User: The target is a 2Fe-2S iron-sulfur cluster binding domain protein from Candidatus Micrarchaeota: MAKVTVKNDNQTVEVPDGSLLAELDGKTSILFACKSGSCGSCKCKVLEGKENLEPPNDVEQSGLATFGTDPEDRLLCVAKIKKGSVKVEY
The starting design is this nanobody: DVQLVESGGGLVQAGGSLRVSCAASGRTSNIHADGWFRQAPGKEREFVAAIRTSTGITYYADSVKGRFTISRDSAKNTVYLQMNSLKPEDTAVYYCAAYVRKTDPYTGPVYQETYWGQGTQVTVSS

Folding the sequences together gives this model.
């Protein structure tokens, strides 16, 4: 099981290895408004464990070009966690 | 435990403007974000706009960006969608949503519930 810690909620949620992080919807305070990478609501700064995420795919890269302000930003609705732990802040 | 009532829908000519409103009542202090979605006949409900209550940060679908504006009057617990430069493809039932942050009182896990209004019809004639 992979682990995602949301600093804002002071809470860790477990998901299967390789999971799409849109699966956090309803389990945290992160907004998953569009779930397509097109609105930016799921943007989070990765504080720790960025190596445990799959690199951004083309959809996420396009969204980050529009909404990203920091090299550590990811759009969680279209991102996958490979394994291990990651810590994010929104 | 949150009730949402939309209003302000109607018929408008293409190129026109319309403002829809969503009044929230009940346990509104736990709302941490509000949203607007829409559903045209034969289509799935789609995201339109959202606003975070505490920060005022807004998010928009690409199809409405630059034309629609979401805003919130926290004193009235009311969220608005100002729709400008309307097109026939904007015709839909518009639903407001409230994203309510909850904490389990015994274990403490945070979770989110989404509450929906009944919808208001917006029709844009060509």
């Amino acid at each position: 099981m992979a682990k995602v810690t949301v600093k804002n909620d002071n809470q860790t949620v477990e998901v299967p290895d390789g999971s799409l992080l849109a699966e956090l919807d309803g389990k945290t305070s992160i907004l998953f408004a569009c779930k397509s990478g097109s609105c930016g609501s799921c943007k989070c700064k990765v504080l720790e464990g960025k190596e445990n995420l799959e690199p951004p795919n083309d959809v996420e890269q396009s969204g980050l070009a529009t909404f990203g302000t920091d090299p550590e930003d990811r759009l969680l609705c279209v991102a996958k966690i490979k394994k291990g732990s990651v810590k994010v802040e929104y | 435990d949150v009730q949402l009532v939309e209003s302000g829908g109607g018929l408008v000519q293409a190129g026109g403007s319309l403002r829809v409103s969503c009044a929230a009542s009940g346990r509104t202090s736990n709302i941490h974000a509000d949203g607007w979605f829409r559903q045209a006949p034969g289509k799935e409900r789609e995201f339109v706009a959202a606003i975070r209550t505490s920060t005022g940060i807004t998010y928009y679908a690409d199809s409405v960006k630059g034309r629609f504006t979401i805003s919130r009057d926290s004193a009235k617990n009311t969220v608005y969608l100002q729709m400008n430069s309307l097109k026939p493809e904007d015709t839909a039932v518009y639903y407001c949503a409230a994203y309510v942050r909850k904490t389990d009182p015994y274990t403490g896990p945070v979770y989110q519930e989404t509450y929906w209004g009944q919808g208001t019809q917006v029709t844009v004639s060509s």
How does it sit on the target?

Expert: Mostly against loops. Numbering each chain sequentially, the binder's CDR1 puts His32 against target Ser29 and Ala33 against target Leu31. Framework Phe47 covers the target's Ala33, Cys34 and Cys39. In CDR2, Arg52 meets target Tyr90, and Tyr59 lies on target Cys39, Gly40 and Ser41.

In CDR3, Tyr99 touches target Leu31, while Arg101 forms a salt bridge with target Asp9 and a hydrogen bond to Ser29. Binder Val110 rests on Asp9 and makes a backbone hydrogen bond to target Gln11, and binder Gln112 pairs its backbone with that of target Gly26.

All structures and binding effects here are computed, so they are plausible estimates rather than measurements.

User: What does the replacement P109A do?

Expert: It is predicted to stabilize the complex and becomes the reference, the best design so far. Proline and alanine at this CDR3 position both only graze target Gln11, and binder Tyr59 loses its contact with target Cys39. The contacts don't explain the gain, though removing proline's ring may let the loop settle more easily.

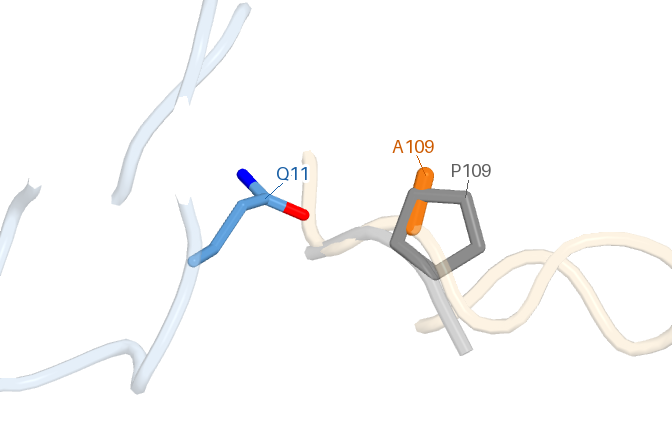
P109A beside target Gln11, with the old side chain in gray, the new one in orange and target residues in blue. Here and below, any dashes link polar atoms that lie close in one sampled model; some don't hold up in repeat predictions, and the text doesn't count them.

User: What about R52E, in CDR2?

Expert: Predicted affinity falls sharply. The arginine lies against target Leu31 and Tyr90, whereas glutamate just brushes Leu31. Binder Tyr59 regains target Cys39 and binder Tyr111 meets target Lys27, but these apparently cannot make up for a shorter, oppositely charged side chain that misses Tyr90.

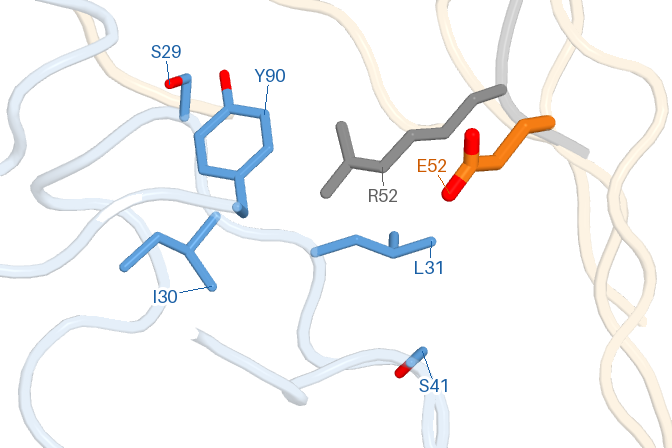
R52E with target Ser29, Ile30, Leu31, Ser41 and Tyr90.

User: And R52V?

Expert: This is predicted to destabilize the complex greatly. No reliable pose emerges, so valine's contacts cannot be described. It is probably too short to bridge target Leu31 and Tyr90 as arginine does.

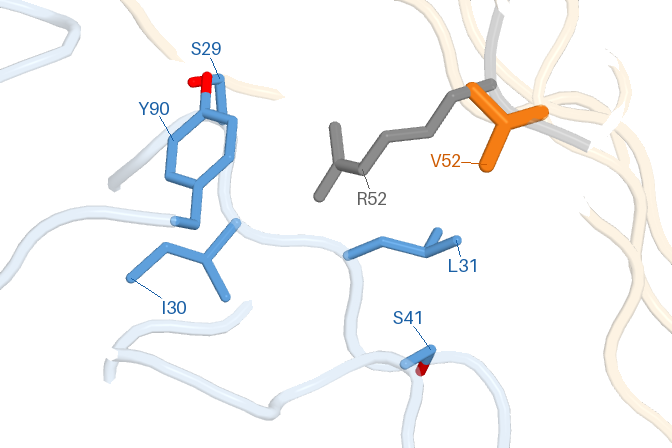
R52V near target Ser29, Ile30, Leu31, Ser41 and Tyr90.

User: How does R101K fare in CDR3?

Expert: Predicted affinity is about unchanged, and the reference keeps arginine. Lysine preserves both the salt bridge to target Asp9 and the packing against Ser29, suggesting that either long, positive side chain will serve.

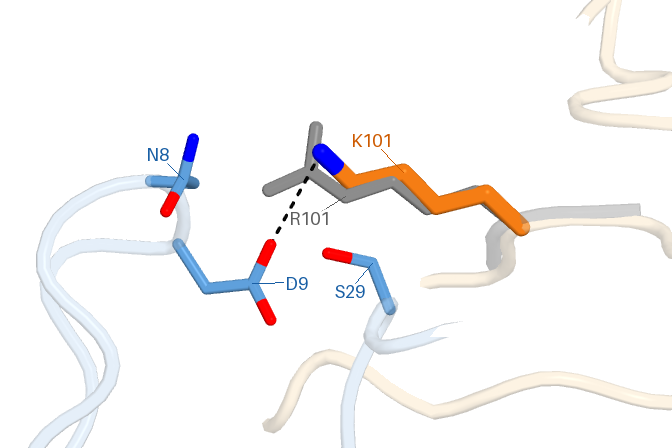
R101K with target Asn8, Asp9 and Ser29.

User: What happens with Y59T?

Expert: Predicted affinity drops steeply. In the reference, this CDR2 tyrosine spreads across target Leu31, Gly40 and Ser41; with threonine, the binder cannot be placed with any certainty. A small, branched side chain likely cannot stand in for the broad ring.

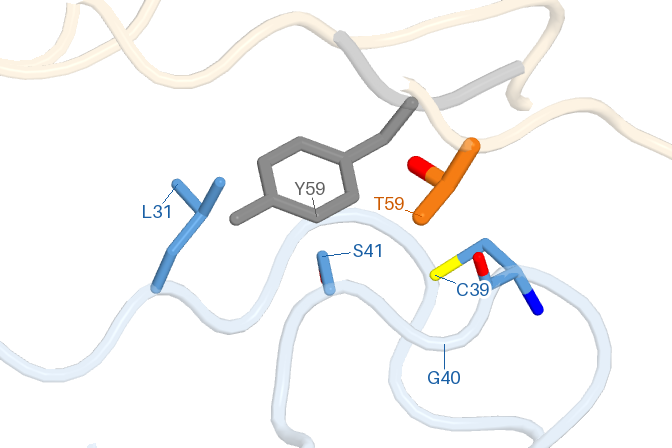
Y59T beside target Leu31, Cys39, Gly40 and Ser41.

User: And Y59F at the same position?

Expert: Predicted affinity rises, and this design becomes the reference. Phenylalanine covers the same target Leu31, Gly40 and Ser41. Elsewhere, binder His32 gains packing and a hydrogen bond with target Tyr90, and binder Arg52 hydrogen-bonds to the backbone of target Ser41. The ring seems to be the useful part, and dropping the hydroxyl may let its neighbours fit more closely.

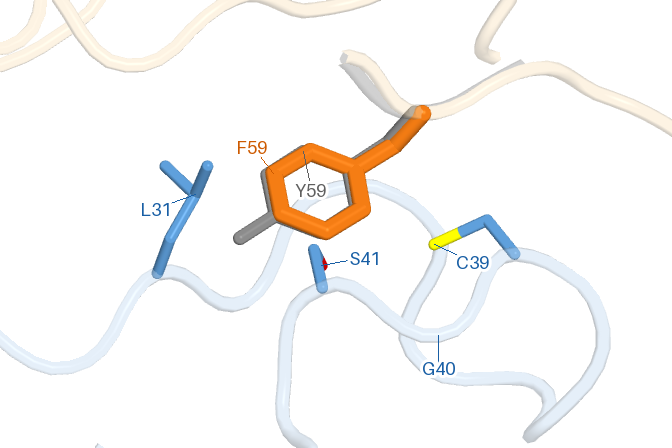
Y59F beside target Leu31, Cys39, Gly40 and Ser41.

User: What does V110R do in CDR3?

Expert: It is predicted to destabilize the complex severely. Valine's contact with target Asp9 and its backbone hydrogen bond to Gln11 give way to an uncertain pose. Although arginine could in principle pair with an aspartate, it may be too bulky for a spot where the backbone comes so close to the target.

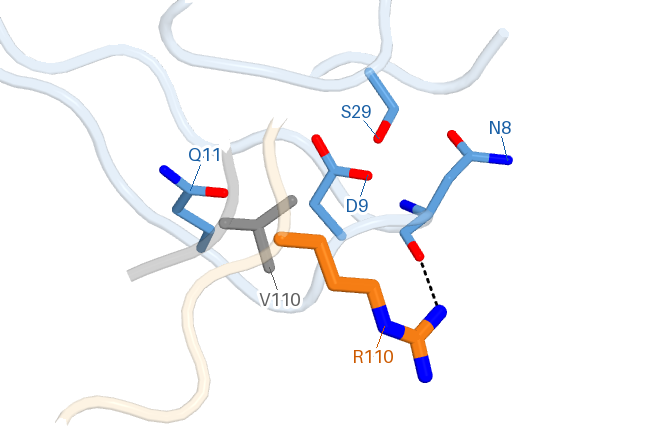
V110R with target Asn8, Asp9, Gln11 and Ser29.

User: What is the outcome of R52H?

Expert: Predicted affinity falls, though less than with glutamate or valine. Histidine retains target Tyr90 and touches Leu31, but lacks arginine's hydrogen bond to the Ser41 backbone. Its flat ring may partly mimic arginine's flat tip, without the same reach or dependable positive charge.

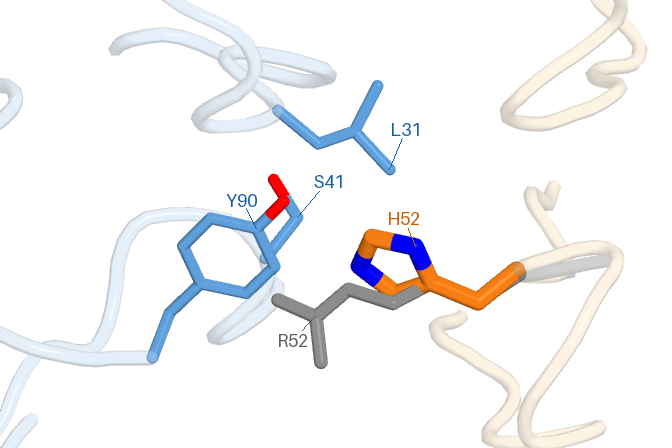
R52H among target Leu31, Ser41 and Tyr90.

User: How about Y99P, in CDR3?

Expert: A large drop in affinity is predicted. Proline still touches target Leu31, as tyrosine does, but the packing around that leucine shifts: binder His32 and Arg52 gain contact while Phe59 loses it. Proline restricts the backbone and has no amide hydrogen, so it plausibly distorts the base of the loop.

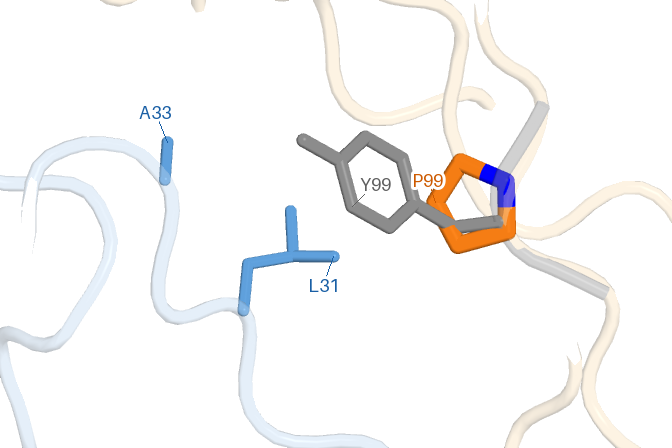
Y99P with target Leu31 and Ala33.

User: What does R101F change?

Expert: It is predicted to destabilize the complex strongly. Phenylalanine keeps the contact with target Ser29 but cannot form the salt bridge to Asp9. Binder His32 also loses its hydrogen bond to the Ser29 backbone and its hold on target Tyr90. Since lysine is tolerated, positive charge looks like the key requirement.

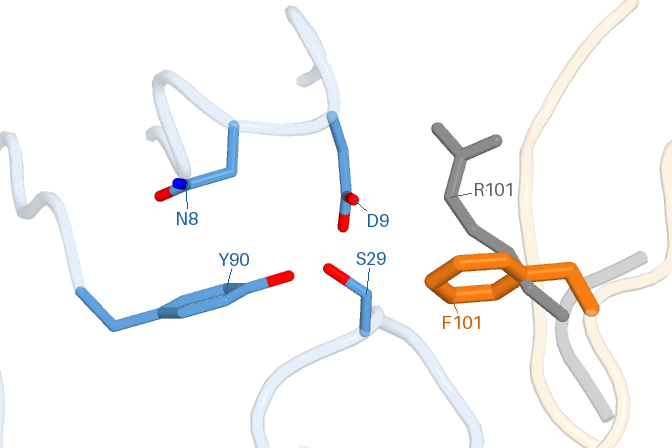
R101F with target Asn8, Asp9, Ser29 and Tyr90.

User: What about Q112I, further along CDR3?

Expert: This replacement is predicted to stabilize the complex, and it joins P109A and Y59F in the reference. The backbone hydrogen bond with target Gly26 remains, while the packing moves from Gly26 to Ser29. Binder His32 and Arg52 give up their hydrogen bonds to target Tyr90 and Ser41, respectively, and binder Arg101 stops packing against Ser29. Isoleucine's branched shape may favor the extended backbone and fit this target loop well enough to outweigh those losses.

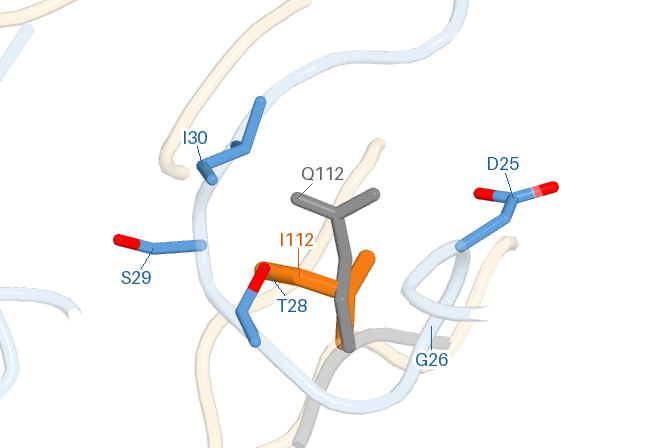
Q112I along target Asp25, Gly26, Thr28, Ser29 and Ile30.

User: How does V110Y compare?

Expert: Predicted affinity falls a long way. Tyrosine keeps valine's contact with target Asp9 and the backbone hydrogen bond to Gln11, and binder Arg101 even gains a hydrogen bond to target Ser29. These contacts don't account for the loss, though the ring may be awkwardly large here.

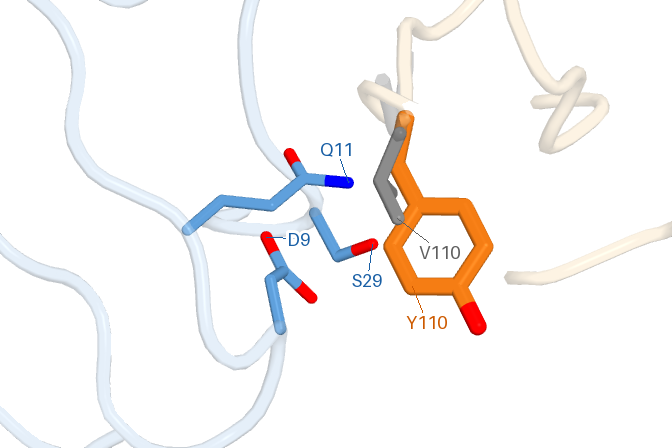
V110Y with target Asp9, Gln11 and Ser29.

User: And R52T?

Expert: The complex is predicted to be much less stable. Threonine has no lasting contact with the target, where arginine reaches Tyr90. Binder His32 also leaves Tyr90 and Ile112 loses its backbone bond with target Gly26, although binder Tyr111 picks up target Lys27. As with glutamate, failing to reach Tyr90 accompanies a large loss.

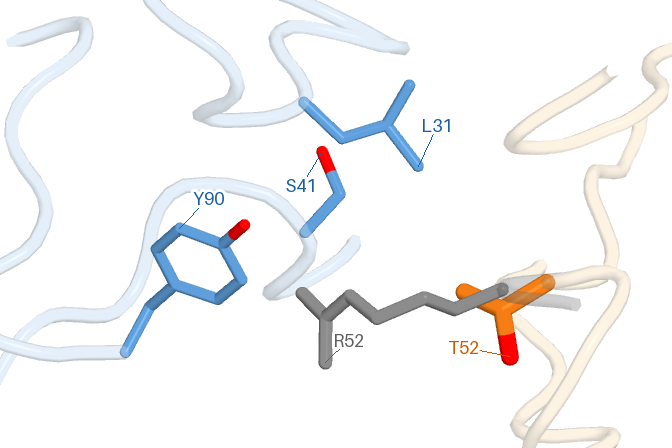
R52T near target Leu31, Ser41 and Tyr90.

User: What does T55S do in CDR2?

Expert: Predicted affinity stays about level, so the reference is unchanged. Neither threonine nor serine engages the target consistently, and removing a methyl group there presumably matters little.

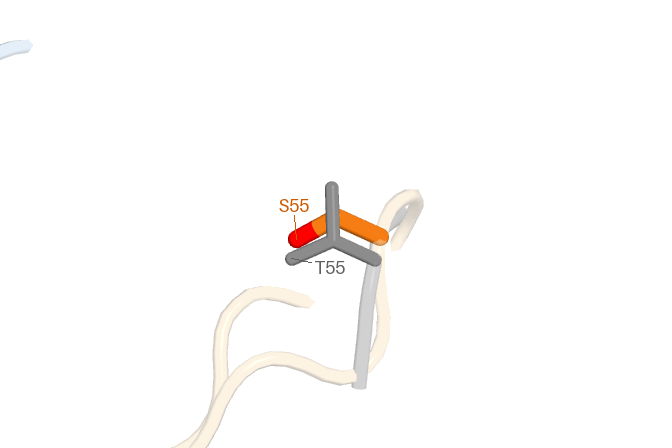
T55S, with no target residue close enough to be drawn.

User: What happens with Y99A?

Expert: There is little change in predicted affinity, and the reference keeps tyrosine. Alanine gives up the contact with target Leu31, while binder Ile112 adds packing against target Gly26. The ring therefore seems dispensable, supporting the idea that proline's penalty comes from the backbone.

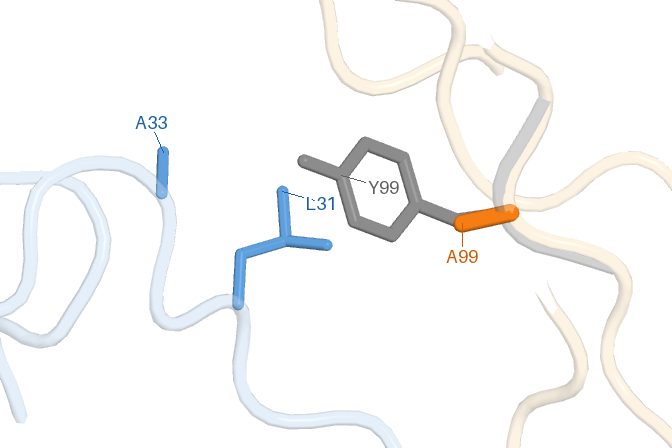
Y99A with target Leu31 and Ala33.

User: And Y99R?

Expert: It is predicted to destabilize the complex. Arginine trades the contact with target Leu31 for a salt bridge to target Asp25, and binder Ile112 again picks up Gly26. Alanine loses Leu31 without a clear penalty, so the likelier cost is fitting a long, charged side chain here, which the salt bridge does not repay.

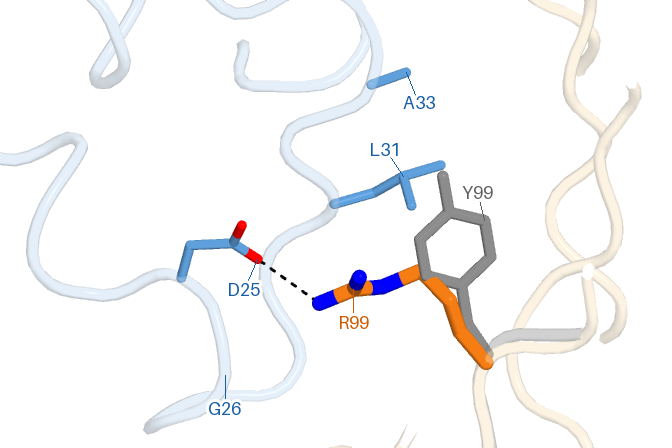
Y99R with target Asp25, Gly26, Leu31 and Ala33.

User: How does V110S fare?

Expert: Predicted affinity falls heavily. Serine keeps the contact with target Asp9 and the backbone bond to Gln11, and binder Arg101 gains a hydrogen bond to target Ser29. However, binder Arg52 loses target Tyr90 and Ile112 loses its backbone bond with target Gly26. With both larger and smaller residues faring poorly, valine's compact, branched, nonpolar shape may be what holds CDR3 in position.

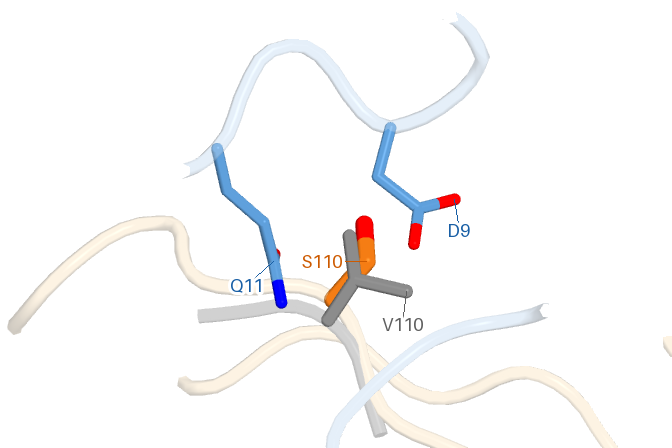
V110S beside target Asp9 and Gln11.

User: What about F59L?

Expert: This step is predicted to destabilize the complex substantially. Leucine retains target Gly40 and Ser41 but misses Leu31. Binder His32 stops packing against target Ser29, and Ile112 loses its backbone bond with target Gly26. New contacts from binder Arg52 to the target's Ser41 backbone and from Tyr111 to target Lys27 do not compensate. Together with threonine, this suggests that the patch needs a flat aromatic ring, and that nonpolar character alone is insufficient.

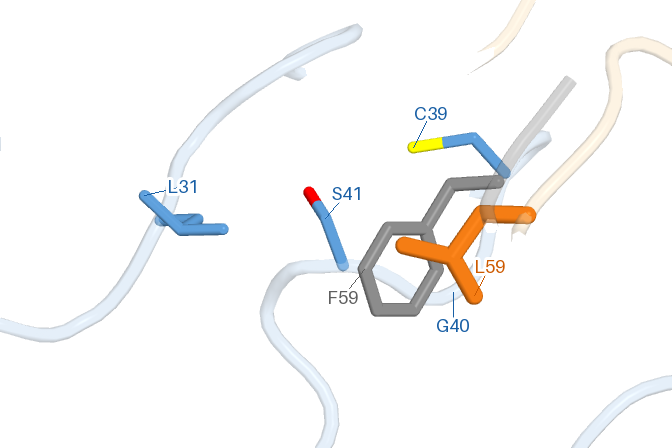
F59L beside target Leu31, Cys39, Gly40 and Ser41.

User: Which design is best overall?

Expert: The one carrying P109A, Y59F and Q112I. Its modelled interface is confident, and its predicted affinity is far above that of the starting design.

Its sequence is: DVQLVESGGGLVQAGGSLRVSCAASGRTSNIHADGWFRQAPGKEREFVAAIRTSTGITFYADSVKGRFTISRDSAKNTVYLQMNSLKPEDTAVYYCAAYVRKTDPYTGAVYIETYWGQGTQVTVSS

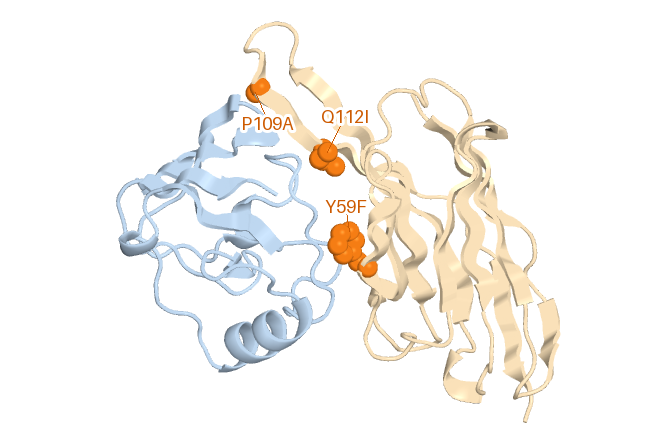
The whole final complex, with the target in pale blue, the binder in pale orange and the side chains that differ from the start as orange spheres.

User: So what does this target want from a binder?

Expert: The predictions favor an aromatic ring at binder position 59, preferably phenylalanine, across target Leu31, Gly40 and Ser41, and arginine at 52 reaching target Tyr90. In CDR3, they favor arginine or lysine at 101 facing target Asp9, valine at 110 beside Asp9 and Gln11, and isoleucine at 112 against target Ser29, with its backbone bonded to Gly26. Alanine is preferred to proline at 109.

Binder His32, Ala33 and Phe47 complete the modelled interface, though no step tests them. Position 55 accepts serine, and 99 accepts alanine.

The predictions argue against shorter or acidic residues at 52, nonaromatic ones at 59, losing the charge at 101, bulky or small polar residues at 110, and proline or arginine at 99. An added salt bridge or hydrogen bond is no assurance of higher predicted affinity when the side chain fits its surroundings poorly.